# Mutating a minibinder against a Methanoculleus hydrogenase maturation protease

Target, the hydrogenase maturation protease from Methanoculleus: MFVGVGNRMWGDDGIGSVLLDSIKDHVRHAIDAGITPEEYTGIIKRFDPSVIVFLDAVDWGADPGRITIVEREEVSWVRMGIHKISLEILMEYLQEETGADVFIIGIQPAVVAQSSGLSPESSQAVRHCAGVILSLLDRENL

Starting minibinder: MTRREKKAAVVRRARRRAREALENGEDTIAALLEEVARAEREFPDEAPVMIMYVLRTFLLVPQGLDPPPGASPEFQEGWREGA

A model of the two together, with the target as the first chain:
């Protein structure tokens, strides 16, 4: 299950939402949660997933556009987008309530400012990450 | 095998395979899919989480990145052994 998080109106804070848009038509279970991922806990719990994957901007001091995956237990080592503290609490809650393993696929942002689009670095990273995810999904294993 | 040992083995092999693919100029997506299929065959009950570890490895290696400093001990062990 994939959950996109972020604010599309704040430049690279929209990374998670834009990445979700790129893959959502090819997954059975995707949520465009925007800035309020906590509102979707009931839906997520009813689906009863074994793995939950959040898509978000993640700041860990890398060059803009770098891609990583962070486990729930690792989130204290990174800065997440506009929902830093609430997303960490939400991930812990979901893991406790569902028993799922919880991950973030994160992209290092370049520019977080009021804007309707991603920076060039973030846009390229979103396209690359989406391509990798879609290749996995075409193999019927996610 | 314990779940910890399974995770370390998956990460070790994935890192070695990803590095090999880059060094040989192979298609790294094809190599990723091979390792995903291998993890599914070896650990069917835990396949989704093992796939996430393979995926993380195949994202990090081409970028020349290390895992986060707080990565789990079993991920770090497999990562080092796959160097």
């Amino acid at each position: 299950m994939f959950v996109g998080v972020g604010n599309r109106m704040w430049g690279d804070d929209g990374i998670g939402s834009v990445l979700l848009d790129s893959i959502k038509d090819h997954v059975r279970h995707a949520i465009d949660a925007g800035i309020t991922p906590e509102e979707y806990t009931g839906i997520i719990k009813r689906f009863d997933p074994s793995v939950i994957v959040f898509l978000d901007a993640v700041d860990w001091g890398a060059d803009p556009g770098r891609i990583t995956i962070v486990e729930r237990e690792e989130v204290s080592w990174v800065r997440m987008g506009i929902h830093k503290i609430s997303l960490e609490i939400l991930m812990e809650y979901l893991q406790e309530e569902t028993g799922a393993d919880v991950f973030i696929i994160g992209i290092q942002p370049a520019v977080v400012a009021q804007s309707s689009g991603l920076s060039p670095e973030s846009s390229q990273a979103v396209r690359h990450c989406a391509g990798v995810i879609l290749s996995l999904l075409d193999r019927e294993n996610l | 095998m314990t779940r910890r040992e399974k995770k370390a083995a998956v990460v070790r092999r994935a890192r070695r395979r990803a590095r090999e693919a880059l060094e040989n100029g192979e298609d790294t997506i094809a190599a990723l899919l091979e390792e995903v299929a291998r993890a599914e065959r070896e650990f069917p009950d835990e396949a989704p989480v093992m796939i996430m570890y393979v995926l993380r490895t195949f994202l990090l290696v081409p970028q020349g990145l290390d895992p986060p400093p707080g990565a789990s001990p079993e991920f770090q062990e497999g990562w080092r052994e796959g160097a």

All structures here, and all gains, losses and neutral effects, are computed estimates rather than measurements.

## Step 1: Pro62Glu

Put simply, Pro62Glu is predicted to make this binder stick more tightly. Pro62, in binder helix 3, has no lasting target contact, whereas glutamate lies against the target's His128 and hydrogen-bonds to it. That bond may explain the gain, though removing a proline could also steady the helix. This variant becomes the current lead.

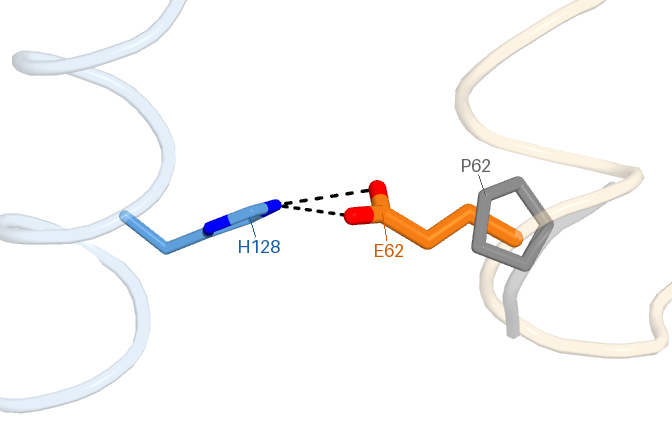
Pro62Glu beside His128, with the old side chain gray, the new one orange and target residues blue. Only one of the repeated predictions is pictured each time, with dashes for its possible hydrogen bonds; the text follows the consensus of the predictions, so the two can differ.

## Step 2: Val49Arg

When introduced into the current lead, Val49Arg has little predicted effect on binding. In helix 3, valine rests against target Asp101 and Phe103; arginine forms a salt bridge with Asp101 but leaves Phe103. The charge pair perhaps only offsets the lost packing, and valine stays.

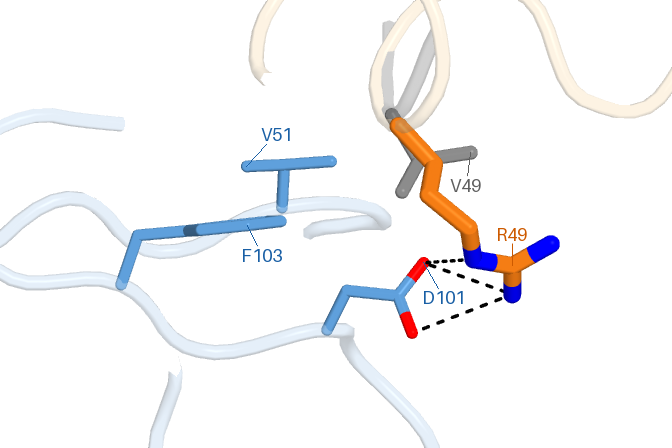
Val49Arg with target Val51, Asp101 and Phe103.

## Step 3: Arg3Lys + Gln63Ile

Computed for Arg3Lys + Gln63Ile: much weaker binding. In helix 1, lysine loses Arg3's salt bridge to target Asp101, although binder Lys7 takes it up. In helix 3, isoleucine cannot reproduce Gln63's hydrogen bond to the backbone of target Ile67. Binder Leu32 and Leu55 also leave target Leu136. Either mutation could be responsible, and neither is kept.

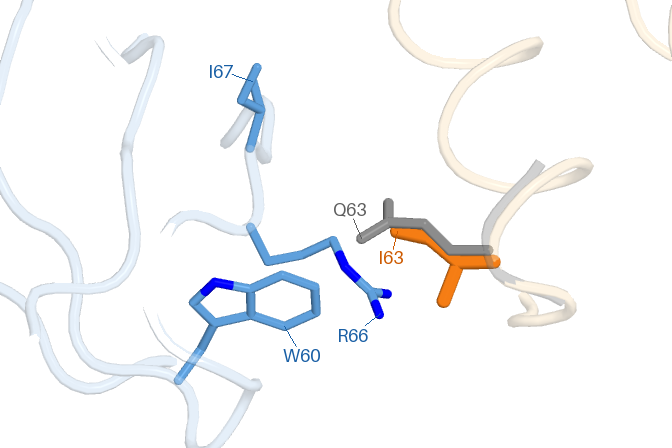
Gln63Ile with target Trp60, Arg66 and Ile67, the old binder superimposed on the new pose.

## Step 4: Leu33Phe + Leu59Tyr

Taken as a pair, Leu33Phe + Leu59Tyr is expected to bind far less tightly than the current lead. Phenylalanine in helix 2 adds target Ser135 to leucine's contacts with Leu136 and Arg139. Tyrosine in helix 3 reaches beyond target Ile69 to Ile67 and hydrogen-bonds to His128. However, binder Glu62 loses its own bond to His128, and binder Leu32 and Leu55 leave target Leu136. The rings may crowd out better contacts, and both are dropped.

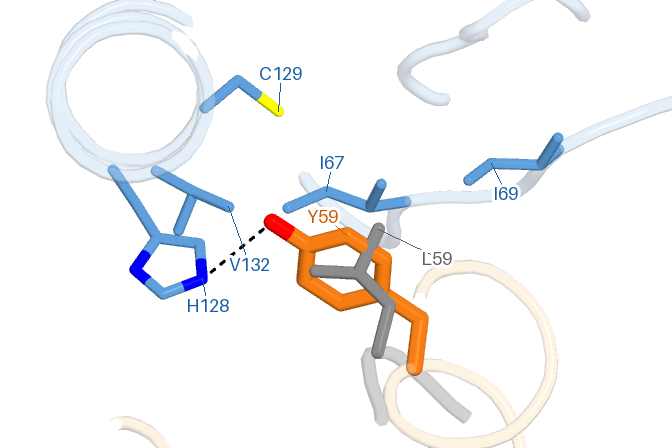
Leu59Tyr with target Ile67, Ile69, His128 and Val132.

## Step 5: Glu40Ala + Gly70Arg

The modelled grip of the Glu40Ala + Gly70Arg variant loosens. Alanine in helix 2 gives up a salt bridge to target Arg139, while also ending a close approach to the like-charged Glu140. In a binder loop, arginine leans on target Trp77, which glycine only grazes. The lost bridge or reduced loop flexibility may outweigh these benefits, so the lead stands.

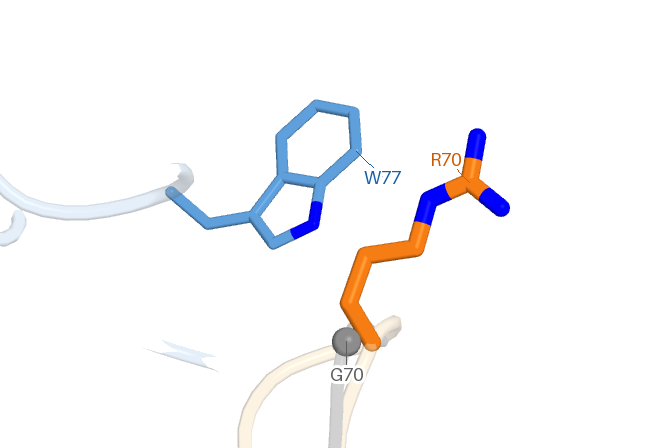
Gly70Arg beside target Trp77.

## Step 6: Glu40Tyr + Leu59Ala

Put simply, Glu40Tyr + Leu59Ala is predicted to make the binder stick far less tightly, and is discarded. Tyrosine trades the salt bridge to target Arg139 for contact with Glu140. Alanine is too short to reach target Ile69, which binder Met52 also leaves, and binder Glu62 parts from target His128. Both positions have now changed in two unfavorable pairs, but neither has been tested alone.

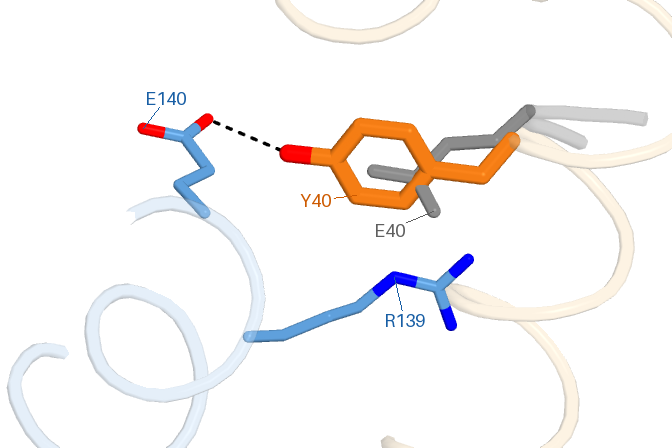
Glu40Tyr with target Arg139 and Glu140.

## Step 7: Leu65Met

When introduced into the current lead, Leu65Met leaves predicted binding about the same. Methionine keeps this binder loop against target Arg66 and also reaches Trp60. The extra contact apparently adds little, and leucine stays.

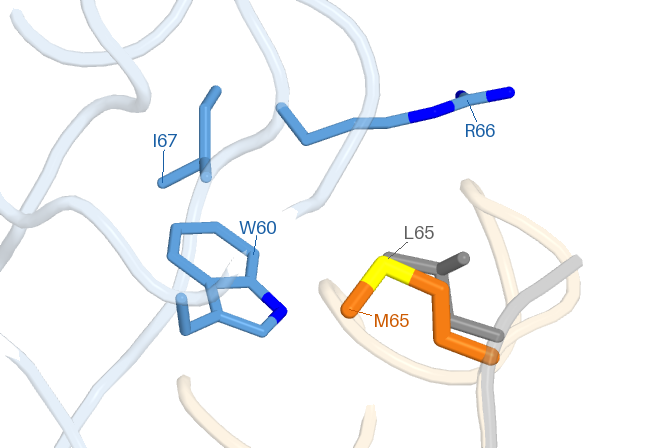
Leu65Met with target Trp60, Arg66 and Ile67.

## Step 8: Met52Val

Computed for Met52Val: essentially unaltered binding. From helix 3, methionine covers a hydrophobic patch on the target's strands, formed by Val53, Ile69, Phe103 and Ile105. Valine reaches only Ile69 and Phe103, which seems sufficient. The lead retains methionine.

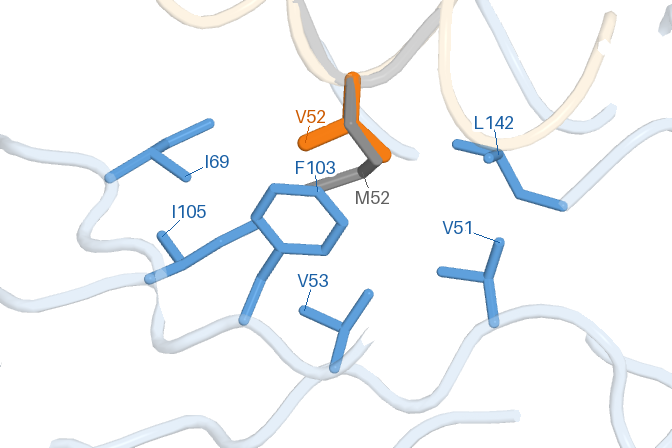
Met52Val with target Val53, Ile69, Phe103 and Ile105.

## Step 9: Ala14Thr + Val54Ile

Taken together, Ala14Thr + Val54Ile is expected to bind more tightly than the current lead, and replaces it. Neither position, in helices 1 and 3 respectively, has a stable target contact before or after, and binder Tyr53 and Ser72 actually lose hydrogen bonds to target Glu71. The contacts do not explain the gain; better packing within the binder is one possibility.

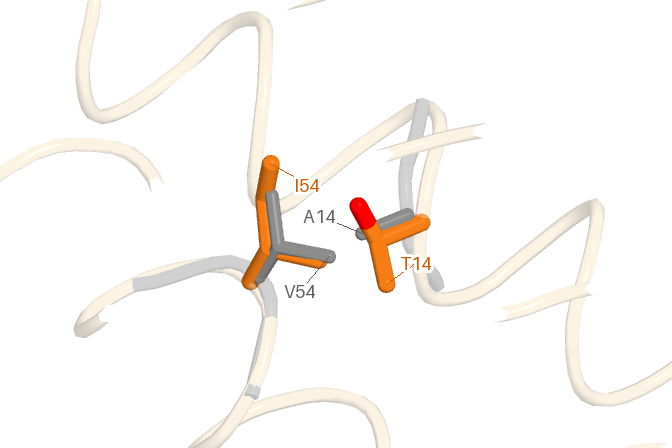
Ala14Thr + Val54Ile, with no target residue near enough to draw.

## Step 10: Ile29Gly + Gly70Ser

The predicted grip of the Ile29Gly + Gly70Ser variant neither tightens nor loosens. Ile29, in helix 2, only skims target Val132 and Ser135, so glycine has little contact to lose. Serine settles against target Glu74 and Trp77, while binder Ser72 loses its backbone hydrogen bond to Glu74. Small effects may cancel, and neither mutation is kept.

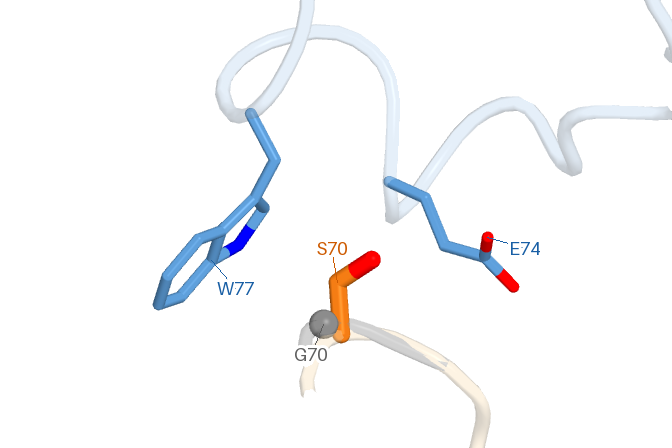
Gly70Ser with target Glu74 and Trp77.

## Step 11: Leu33Arg + Gly78Ala

Put simply, Leu33Arg + Gly78Ala is predicted to make the binder stick more tightly, and both carry forward. Arginine exchanges leucine's packing against target Leu136 and Arg139 for a hydrogen bond to the backbone of Ser135. Binder Phe58 gains contact with target Val132, and binder Tyr53 returns to target Glu71. Position 78 stays clear of the target, but alanine may stabilize helix 4, so the credit cannot be divided.

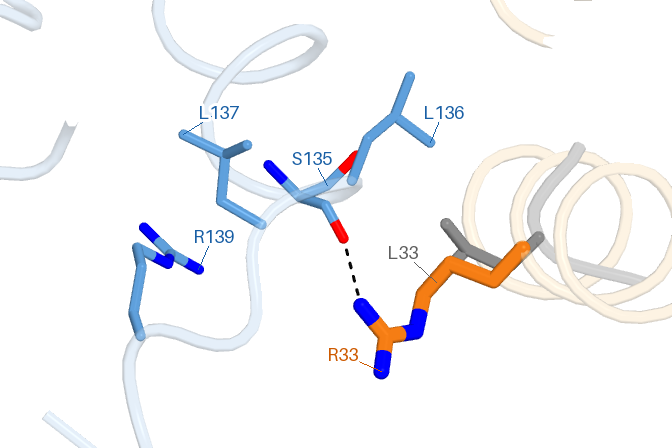
Leu33Arg with target Ser135, Leu136 and Arg139.

## Step 12: Leu32Tyr + Pro68Arg

When introduced into the current lead, Leu32Tyr + Pro68Arg impairs predicted binding. Tyrosine in helix 2 still meets target Leu136, but binder Val36 no longer does. Arginine hydrogen-bonds to the backbone of target Trp60, which proline only brushes, while binder Leu65 leaves target Arg66. A bulky ring or a floppier loop could be the cost, and the pair is dropped.

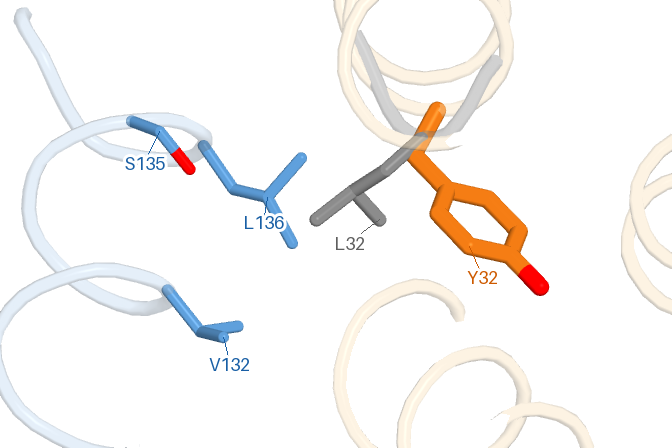
Leu32Tyr with target Val132, Ser135 and Leu136.

## Step 13: Met52Trp

Computed for Met52Trp: binding much as before. Tryptophan covers methionine's patch and extends to target Phe2 and Leu142, while binder Pro48 leaves target Val51. As valine is also tolerated, the site seems forgiving about hydrophobic size. Methionine remains.

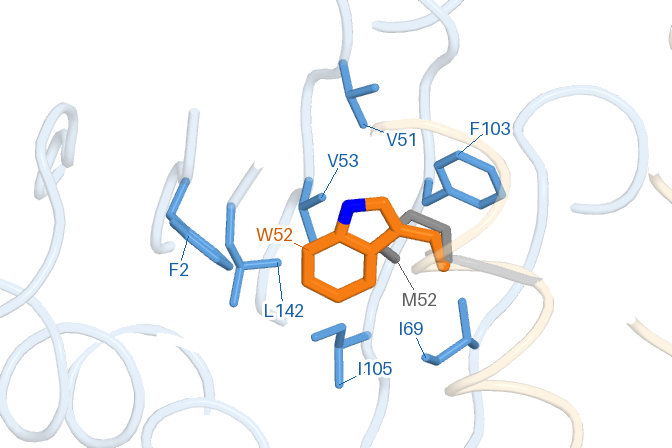
Met52Trp with target Phe2, Val53, Ile69, Phe103, Ile105 and Leu142.

## Step 14: Arg33Gln + Pro48Leu

Taken as a pair, Arg33Gln + Pro48Leu is expected to bind about as tightly as the current lead, which stands. Glutamine preserves the hydrogen bond to the backbone of target Ser135, suggesting that a neutral donor can serve here. Leucine in helix 3 keeps proline's contact with target Val51 and adds Leu142, without evident benefit.

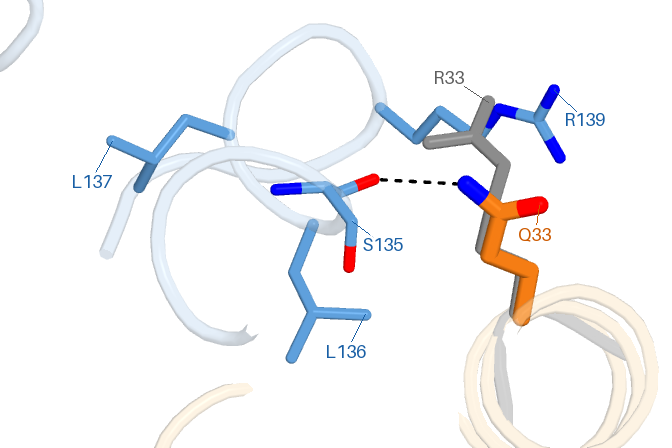
Arg33Gln with target Ser135, Leu136 and Arg139.

## Step 15: Leu65Ser

The modelled grip of the Leu65Ser variant hardly changes. Serine gives up most of leucine's contact with target Arg66, although the backbone of binder Gln63 now hydrogen-bonds to that arginine. With methionine also neutral, this position appears undemanding. Leucine stays.

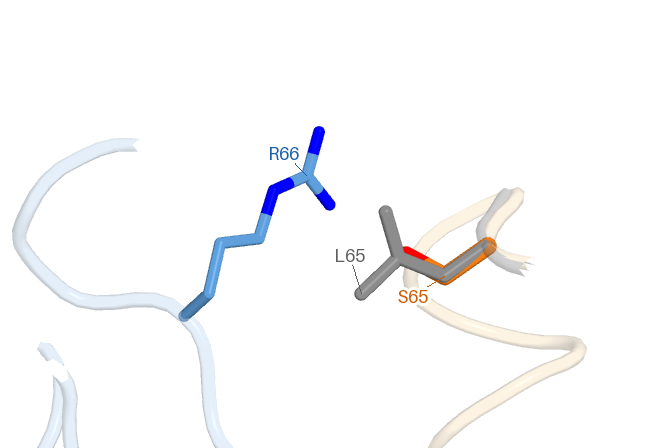
Leu65Ser beside target Arg66.

## Step 16: Phe58Tyr

Put simply, Phe58Tyr is predicted to make the binder stick just as before. Either ring reaches from helix 3 to target Val132, and the added hydroxyl finds no hydrogen-bond partner on the target. Phenylalanine is retained.

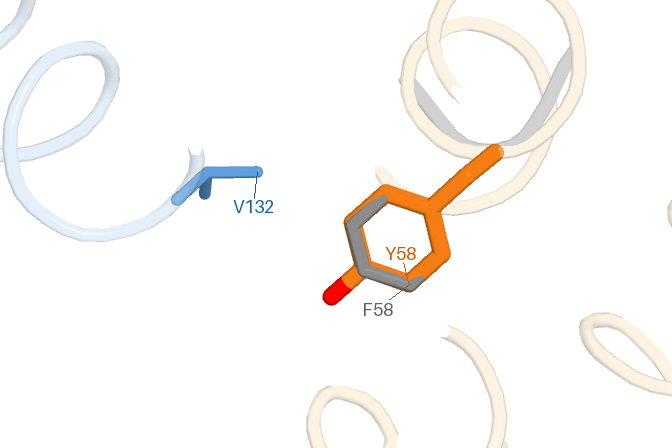
Phe58Tyr beside target Val132.

## Step 17: Val49Ala + Glu62Pro

When introduced into the current lead, Val49Ala + Glu62Pro severely impairs predicted binding, and is discarded. Alanine keeps target Asp101 but loses Phe103. Proline abandons target His128, while binder Phe58 and Val36 leave Val132 and Leu136 on the same target helix. Step 1 makes the reversal at position 62 the likelier cause, though alanine may contribute.

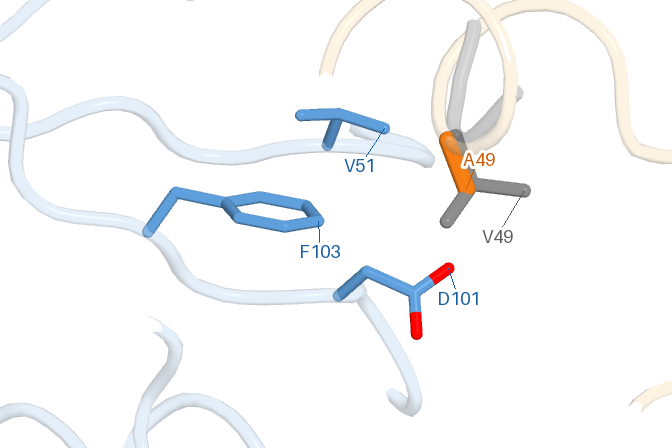
Val49Ala with target Val51, Asp101 and Phe103.

## Step 18: Met52Lys

Computed for Met52Lys: weaker binding. Lysine keeps target Ile69 and Phe103 but loses Val53 and Ile105. It forms salt bridges with target Glu71 and Asp101, yet binder Lys7 and Arg3 lose theirs to the same residues. Since valine tolerates the reduced coverage, the likely problem is a charge placed on a hydrophobic patch. Methionine stays.

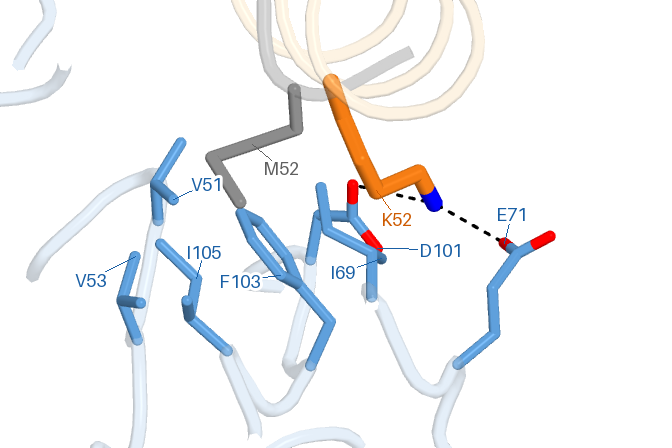
Met52Lys with target Ile69, Glu71, Asp101 and Phe103.

## The resulting design

The best design comes from step 11 and carries Ala14Thr + Leu33Arg + Val54Ile + Pro62Glu + Gly78Ala. It is predicted to bind far better than the starting binder, with a confidently modelled interface.

Final minibinder: MTRREKKAAVVRRTRRRAREALENGEDTIAALREEVARAEREFPDEAPVMIMYILRTFLLVEQGLDPPPGASPEFQEAWREGA

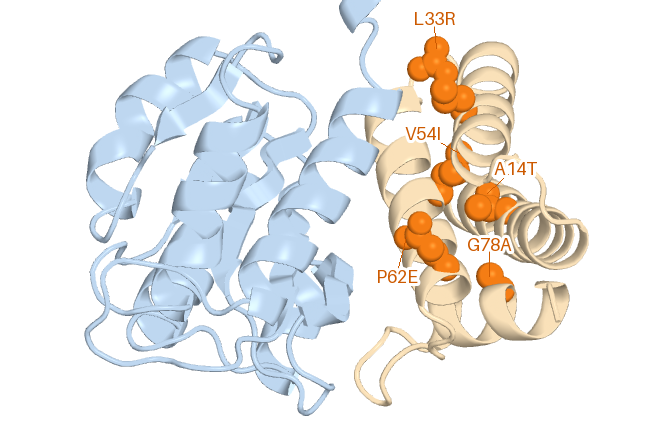
The final complex, with the target pale blue, the binder pale orange and side chains that differ from the start as orange spheres.

## What this target wants from a binder

The predictions favor a hydrophobic center. Binder Met52, Tyr53, Leu55 and Leu59 cover the target's strands around Ile69 and Phe103, while binder Leu32, Val36, Leu55 and Phe58 meet the target helix at Leu136 and Val132. Position 52 accepts small or large hydrophobic side chains, and position 58 accepts phenylalanine or tyrosine.

Around this center, the models favor polar partners. The best supported is binder Glu62 facing target His128. Arginine or glutamine at binder position 33 bonds to the backbone of target Ser135, and binder Gln63 to that of target Ile67. Binder Arg3, Lys7 and Arg56 complement the target's acidic Asp101, Glu71 and Glu74, although their individual importance is untested. Binder position 65 is permissive.

The predictions argue against lysine at binder position 52 and proline at 62. They also counsel caution in replacing binder Leu32, Glu40, Leu59 or Gln63, though that evidence comes only from paired mutations. A new contact deserves attention mainly when the existing ones survive it.